# Minibinder mutations against a YokE-like PH domain-containing protein from Bacilli

Target sequence: MDFKDLKTKIRRECNAEIYDNKLLKAIATKVKSSDIIISAFDCCDNDNNLCLVVVTKSKMIIATNQFFKSAKISMISLNNITDIKLKKGLFKQSLIVSNIRKDRVFYKISQKAQLNSLISMI

Starting binder and first template (the best design so far): MFESMSRAEMARIAAILSPIKMNLVNLVEKTGSEETKRELERLLDQVNDILEELEEAAKKQEQQ

The two are predicted to dock like this:
């Protein structure tokens, strides 16, 4: 779908506003109009790269920024996610998404309200 | 225009603007004022425009 349509869909379906057009364009290549978006948020990965995470009813789609390259896309079926934890530190909050093979850690989550929907689903 | 800059110089500007963009998004999420939110969104648009120009300039350099 077009990235502007994805931005509108995210706002409509989960009340999140996403401002990163490059990462929206990347996610839009993986989202169908029939998908239902339950969560979306901006964050960073372990290497401090900008990320956009969009969760549908069936999968988590992660776009990771690469300067001057196309964004890297990872997709994880929700059926393969074994745990989602929010770890709270004194100055730093992280989201840990686990599957059988590994943990993914996300930092600096901007739309913190979006995590409530995500954690309650798992 | 950024087209006369080296890729290293463009990367340094992008590295400066990326955390600024994240801070602006965080402030948009925290503010309760619609007036302040509109000002922050305008700044976000400006930062996005600069980052898009950097991406375009880098693309043109690769094509040359």
């Amino acid at each position: 779908m077009d990235f502007k349509d994805l931005k509108t869909k995210i706002r409509r379906e989960c009340n999140a506003e996403i401002y990163d057009n490059k990462l929206l364009k990347a996610i839009a290549t993986k989202v169908k109009s029939s998908d239902i978006i339950i969560s979306a948020f901006d964050c960073c990965d372990n290497d401090n790269n900008l990320c956009l995470v969009v969760v549908t009813k069936s999968k988590m789609i992660i776009a990771t920024n690469q300067f001057f390259k196309s964004a890297k896309i990872s997709m994880i079926s929700l059926n393969n996610i074994t745990d989602i934890k929010l770890k709270k530190g004194l100055f730093k909050q992280s989201l840990i998404v686990s599957n059988i093979r590994k943990d993914r850690v996300f930092y600096k989550i901007s739309q913190k309200a979006q995590l409530n929907s995500l954690i309650s689903m798992i | 225009m950024f087209e006369s800059m080296s890729r290293a110089e463009m990367a340094r500007i992008a590295a400066i603007l990326s955390p600024i963009k994240m801070n602006l998004v965080n402030l948009v999420e925290k503010t309760g004022s619609e007036e302040t939110k509109r000002e922050l969104e305008r700044l976000l648009d400006q930062v996005n425009d600069i980052l898009e120009e950097l991406e375009e300039a880098a693309k043109k350099q690769e094509q040359q």

All structures and effects on binding described here were computed, not measured, and reflect how a prediction model judged the interface.

1. The A11V, E41W, E55A candidate, modelled with the target, was seemingly a weaker binder and was dropped. In the template, binder E41 had hydrogen-bonded to and rested against target Y19, while E55 had made a salt bridge with target K22 and a hydrogen bond to the backbone of target F68. Binder A11 had only grazed F68. The candidate could not be placed reliably; losing the helix 2 carboxylates was a plausible cause, but no mutation was isolated.

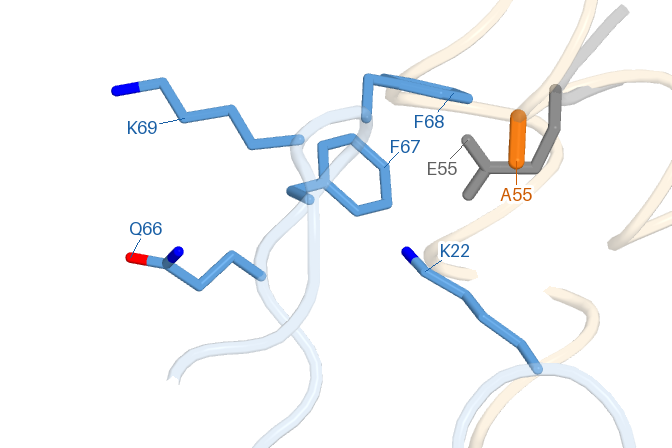
E55A beside target K22, Q66, F67, F68 and K69, with the old side chain gray, the new one orange and target residues blue. Dashes in these pictures mark polar contacts in a single prediction; the text goes by what most predictions agree on, which may be fewer bonds.

2. The predicted binding verdict on K21N, V25M, E55D and A58V was much worse, and the template stood. No dependable pose emerged. Asparagine could not keep binder K21's salt bridge with target D20, and methionine added bulk where V25 had lightly touched target Y19, D42, S110 and Q111. The other mutations shortened the acid paired with target K22 and enlarged the alanine against target F68. Any of these could have contributed.

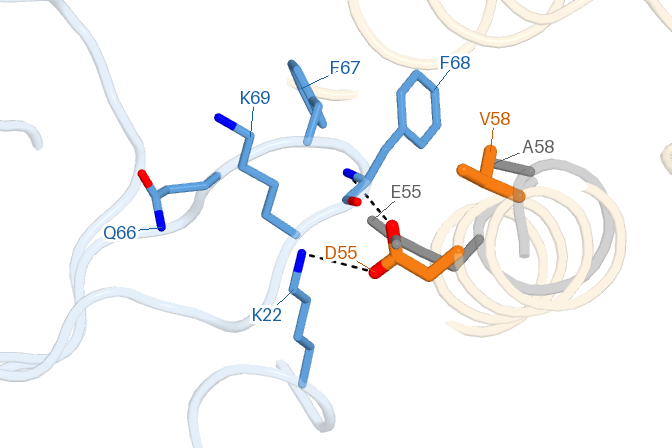
E55D and A58V with target K22, Q66, F67, F68 and K69.

3. The computed read on K59R was probably no real difference in affinity, so it was not adopted. Neither lysine nor arginine at this helix 2 position held a steady contact with the target, which likely explained why exchanging one positive side chain for another mattered little.

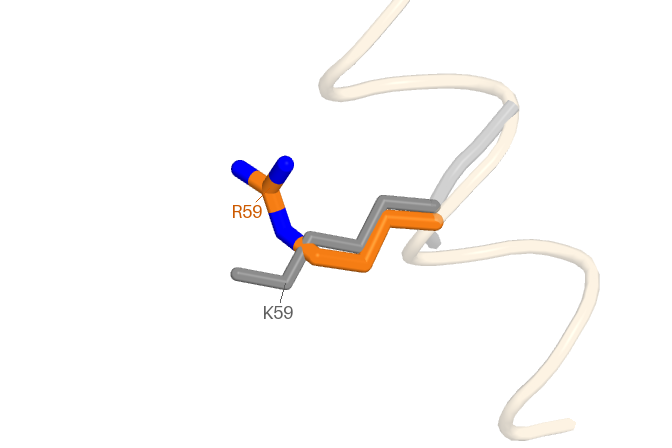
K59R, with no target residue near enough to be drawn.

4. Predicted affinity for the A14T, E41I candidate went down, and it was set aside. Binder A14, in helix 1, had sat against target F67, where a branched, polar threonine may have fitted poorly. Isoleucine at binder position 41 had no side-chain group to keep the hydrogen bond with target Y19. The modelled placement was uncertain, and the two effects could not be separated.

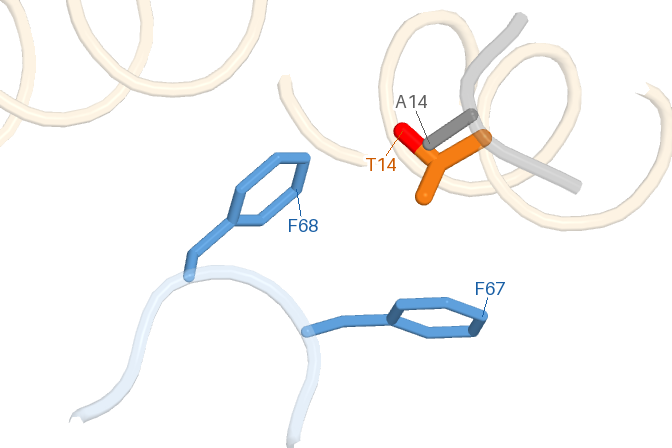
A14T next to target F67 and F68.

5. With M10V and N48Q, the interface was predicted to bind worse, leaving the template unchanged. Binder M10 had lain against target F68, and N48 had hydrogen-bonded to the backbone of target Y19. Valine might have fallen short of the ring, or glutamine's extra methylene might have carried the amide past its partner. There was no trustworthy pose to check either idea against.

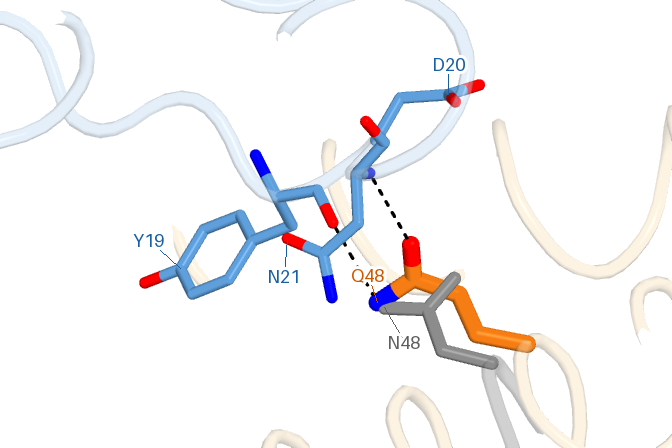
N48Q with target Y19, D20 and N21.

6. L54R on the binder took predicted binding down relative to the template and was discarded. L54, in helix 2, had only brushed target F68, so its contacts did little to explain the loss, and the candidate had no settled position on the target. A long, charged side chain may have been unwelcome near that ring or disturbed packing between the binder's helices.

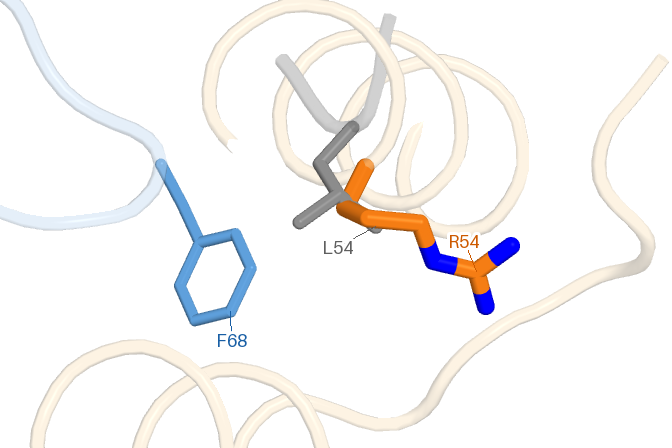
L54R near target F68.

7. Modelled in the complex, the V25H, L44F candidate appeared a far weaker binder and was not kept. Both positions faced target Y19: binder L44 had packed against it from helix 2, and V25 had skimmed it from helix 1. Rings in place of these aliphatic side chains could have crowded the tyrosine, although the pose was too uncertain to show it.

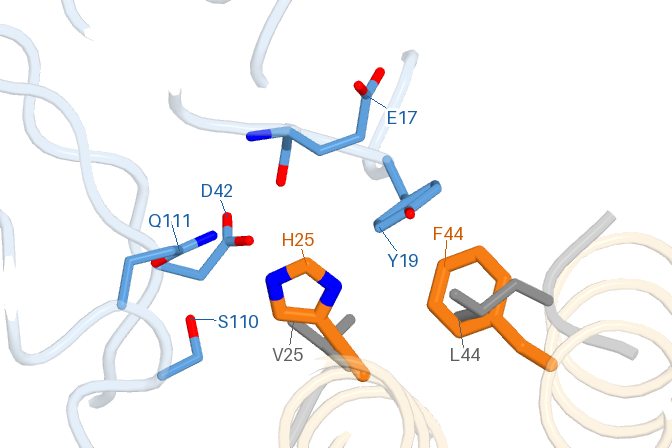
V25H and L44F among target E17, Y19, D42, S110 and Q111.

8. For M10L, the computed verdict was steady binding, and the template retained methionine. Leucine leaned on target F68 as methionine had, suggesting that either hydrophobic side chain could cover the ring. Elsewhere, binder A11 gained packing with target F68 and binder E29 with target S110, while binder S18 lost its contact with target L50.

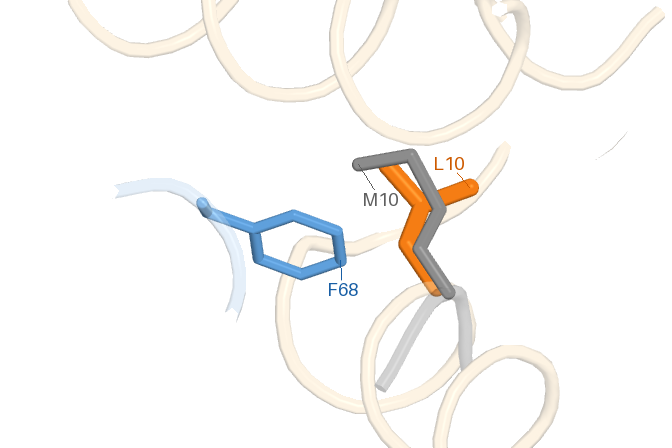
M10L beside target F68.

9. The model's read on L44V with A58M was a probable loss of affinity, and neither was carried forward. Binder L44 had been in contact with target Y19, and A58 with target F68. Valine may have been too short for the tyrosine, or methionine too large for the space by the phenylalanine. With no reliable complex, both explanations remained open.

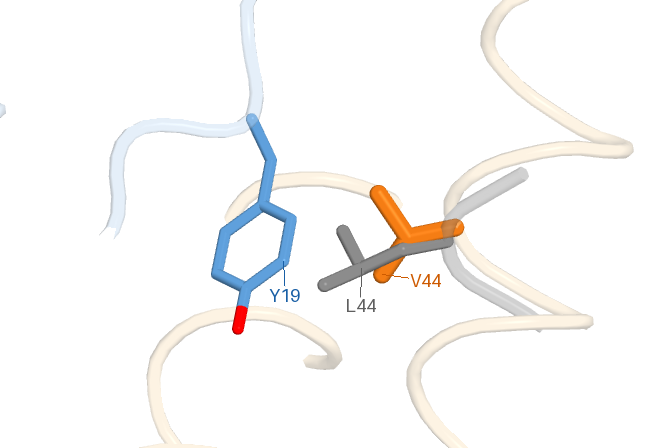
L44V beside target Y19.

10. Predicted affinity fell with R7H, M22L and E55K, so the template stayed. The binder's placement became doubtful. Lysine at binder position 55 put a positive charge where glutamate had paired with target K22, a likely source of repulsion. Branched leucine might also have fitted less well than flexible M22 against target D42, C43 and L50. Binder R7 had made only glancing contact with target F68.

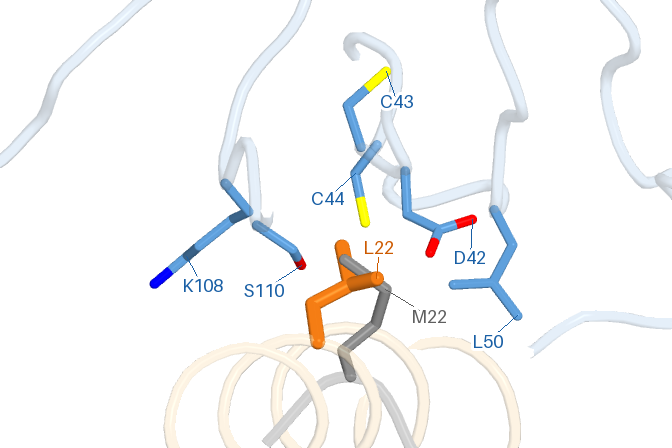
M22L with target D42, C43, C44, L50, K108 and S110.

11. For the E29R candidate, the interface was computed to bind worse, and the mutation was rejected. Binder E29, in helix 1, had rested on target Q111; with arginine, no convincing pose was found. Since the glutamate had formed no salt bridge with the target, arginine's length or positive charge may have been the difficulty.

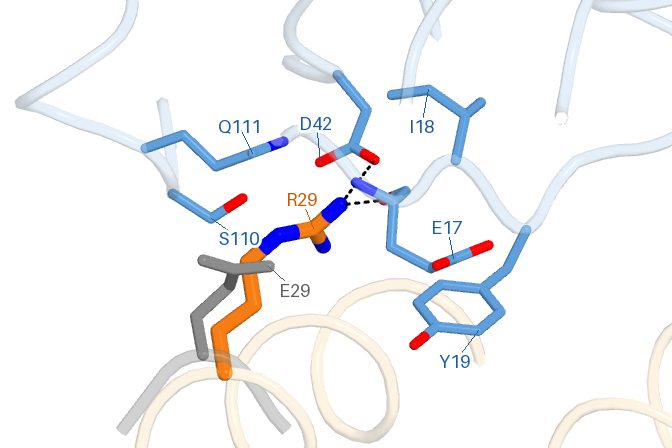
E29R with target E17, I18, Y19, D42, S110 and Q111.

12. N26H and E29H on the binder moved predicted binding up, and this candidate became the template. Where N26 had scarcely reached target S110, H26 packed against target K108 and S110 and hydrogen-bonded to the K108 backbone. Binder H29 kept the contact with target Q111, added a hydrogen bond to it, and spread onto target E17 and S110. Binder K21 also gained packing with target D20 and L50. Histidine's flat, hydrogen-bonding ring seemed suited to these polar loops, though neither mutation was tested alone.

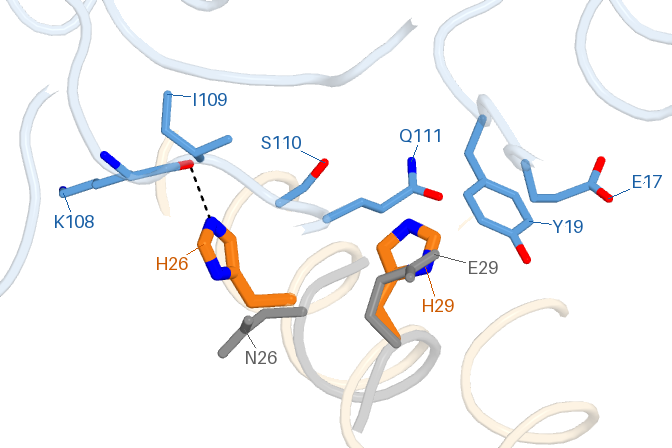
E29H and N26H with target E17, Y19, K108, I109, S110 and Q111.

13. The K21F candidate looked a stronger binder in the modelled complex and replaced the template. Phenylalanine gave up the salt bridge with target D20 and the contact with target L50, lying instead against target Y19 and D20. Binder V25 now packed against Y19 too, and binder H29 and N48 gained hydrogen bonds to the backbones of target E17 and N21, respectively. Enclosing the tyrosine's loop was apparently worth more than the charge pair.

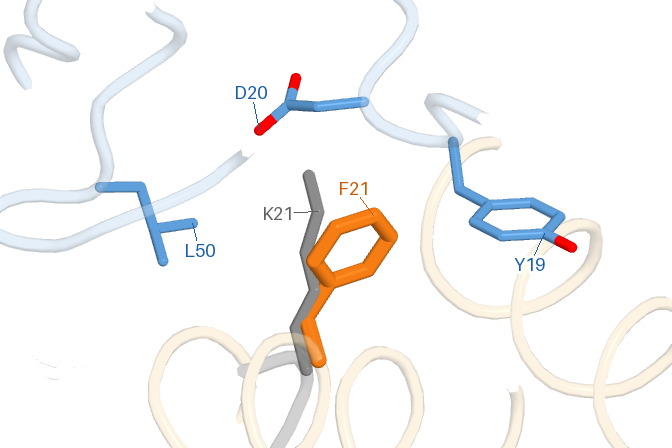
K21F beside target Y19, D20 and L50.

14. The verdict on S18E, V28A and L44K was sharply worsened predicted binding, and the candidate was abandoned. Binder S18 had touched target L50, while V28 and L44 had both packed against target Y19. The new pose was unreliable, but placing charges against a leucine and an aromatic ring could have cost favorable interactions with water. Alanine also trimmed the side chain at position 28, with no separable effect.

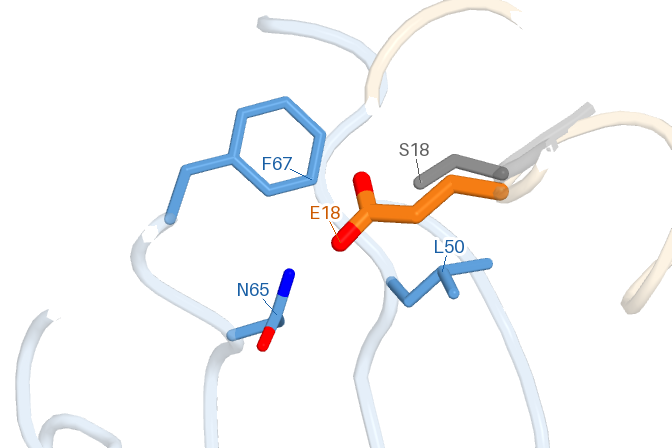
S18E with target L50, N65 and F67, the candidate overlaid on the earlier design's pose.

15. The computed read on S4G, V28A and L51R was a probable gain in affinity, and all three entered the template. Binder L51 had made no lasting target contact, whereas R51 formed a salt bridge with target D20, the acid once paired with binder K21. That was a plausible, though not isolated, source of the gain. Binder A28 still met target Y19, and loop position 4 stayed out of steady contact. Binder A14, M22 and H29 gained packing with target F68, K108 and Y19, respectively. Alanine's acceptance here pointed to S18E or L44K as the trouble in candidate 14.

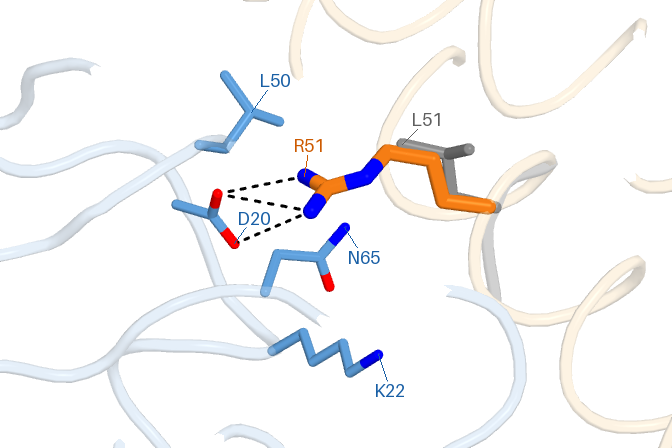
L51R with target D20, K22, L50 and N65.

16. Predicted affinity for L44I stayed about the same, and leucine was retained. Isoleucine still packed against target Y19, although binder N48 lost its hydrogen bond to the backbone of target N21. An aliphatic side chain of leucine's size seemed to suit this position, but phenylalanine, valine and lysine had been tried only alongside other mutations.

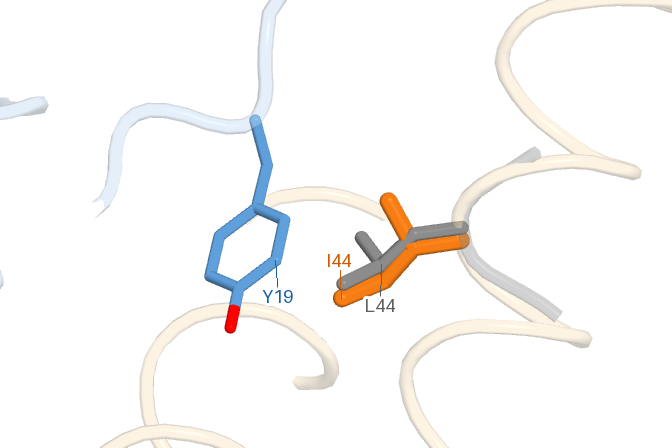
L44I next to target Y19.

17. With A11L, A15I, E55D and K59R, the interface was expected to bind better, and the candidate became the template. Binder L11 reached target F67 as well as F68, and I15 set a larger hydrophobic group against F67. Binder D55 kept the salt bridge with target K22 and the hydrogen bond to the F68 backbone but no longer packed against F68, which binder R59 only grazed. Fuller burial of the target's phenylalanines was a likely explanation, since K59R alone had been neutral earlier, but individual contributions were unresolved.

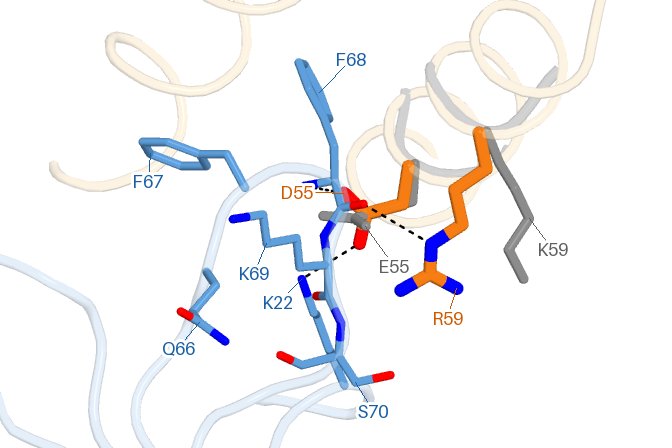
E55D and K59R with target K22, Q66, F67, F68, K69 and S70.

18. F21H and H29E on the binder left predicted binding flat against the template and were not taken up. Binder H21 kept contact with target D20 and L50 but not Y19. Binder E29 lay against target S110 and Q111, losing histidine's contacts with target E17 and Y19. Binder M22 also lost target C44 and K108, while binder H26 gained a hydrogen bond to target S110. That bond may have compensated, but the contacts did not fully explain the even result.

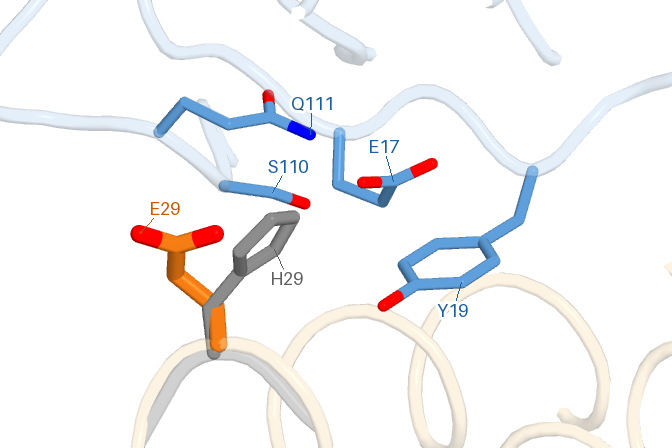
H29E with target E17, Y19, S110 and Q111.

Candidate 17 was the best design overall, with a confidently modelled interface and far better predicted binding than the start. It carried S4G, A11L, A15I, K21F, N26H, V28A, E29H, L51R, E55D and K59R.

Final sequence: MFEGMSRAEMLRIAIILSPIFMNLVHLAHKTGSEETKRELERLLDQVNDIREELDEAARKQEQQ

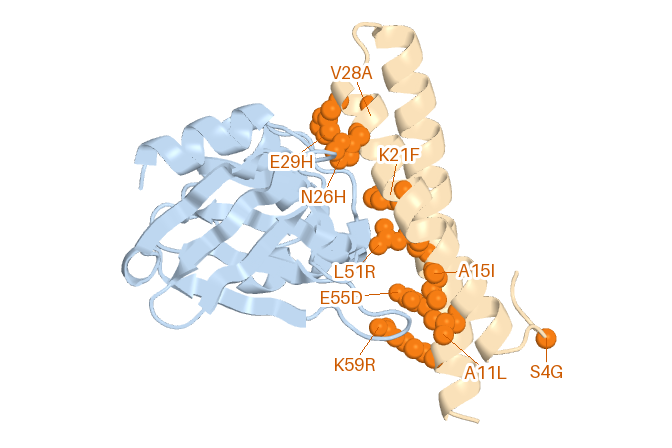
The whole final complex, with the target pale blue, the binder pale orange and side chains that differ from the start as orange spheres.

The predictions favored a binder that covered two aromatic sites on the target. Target F67 and F68 took hydrophobic side chains: methionine or leucine at binder position 10, L11 and I15, with small A14 and A58 alongside. Target Y19 was surrounded by binder F21, V25, a small residue at 28 and leucine or isoleucine at 44, with hydrogen bonds from E41 and N48. Binder S18 and M22 covered target L50, the methionine extending over the target's D42 to C44 strand.

Around these sites, the predictions favored matched polar groups: arginine at binder position 51 for target D20, an acid at 55 for target K22, and E52 for target K25. Histidines at binder positions 26 and 29 suited the target's K108 to Q111 loop, although glutamate at 29 was tolerated together with histidine at 21. Arginine at binder position 29 or 54 was the clearest thing to avoid, since each alone lowered predicted binding. Combined mutations argued, less firmly, against charges at 18 and 44, extra bulk at 25 and 58, a size change at 44, and removing the acid at 41 or 55.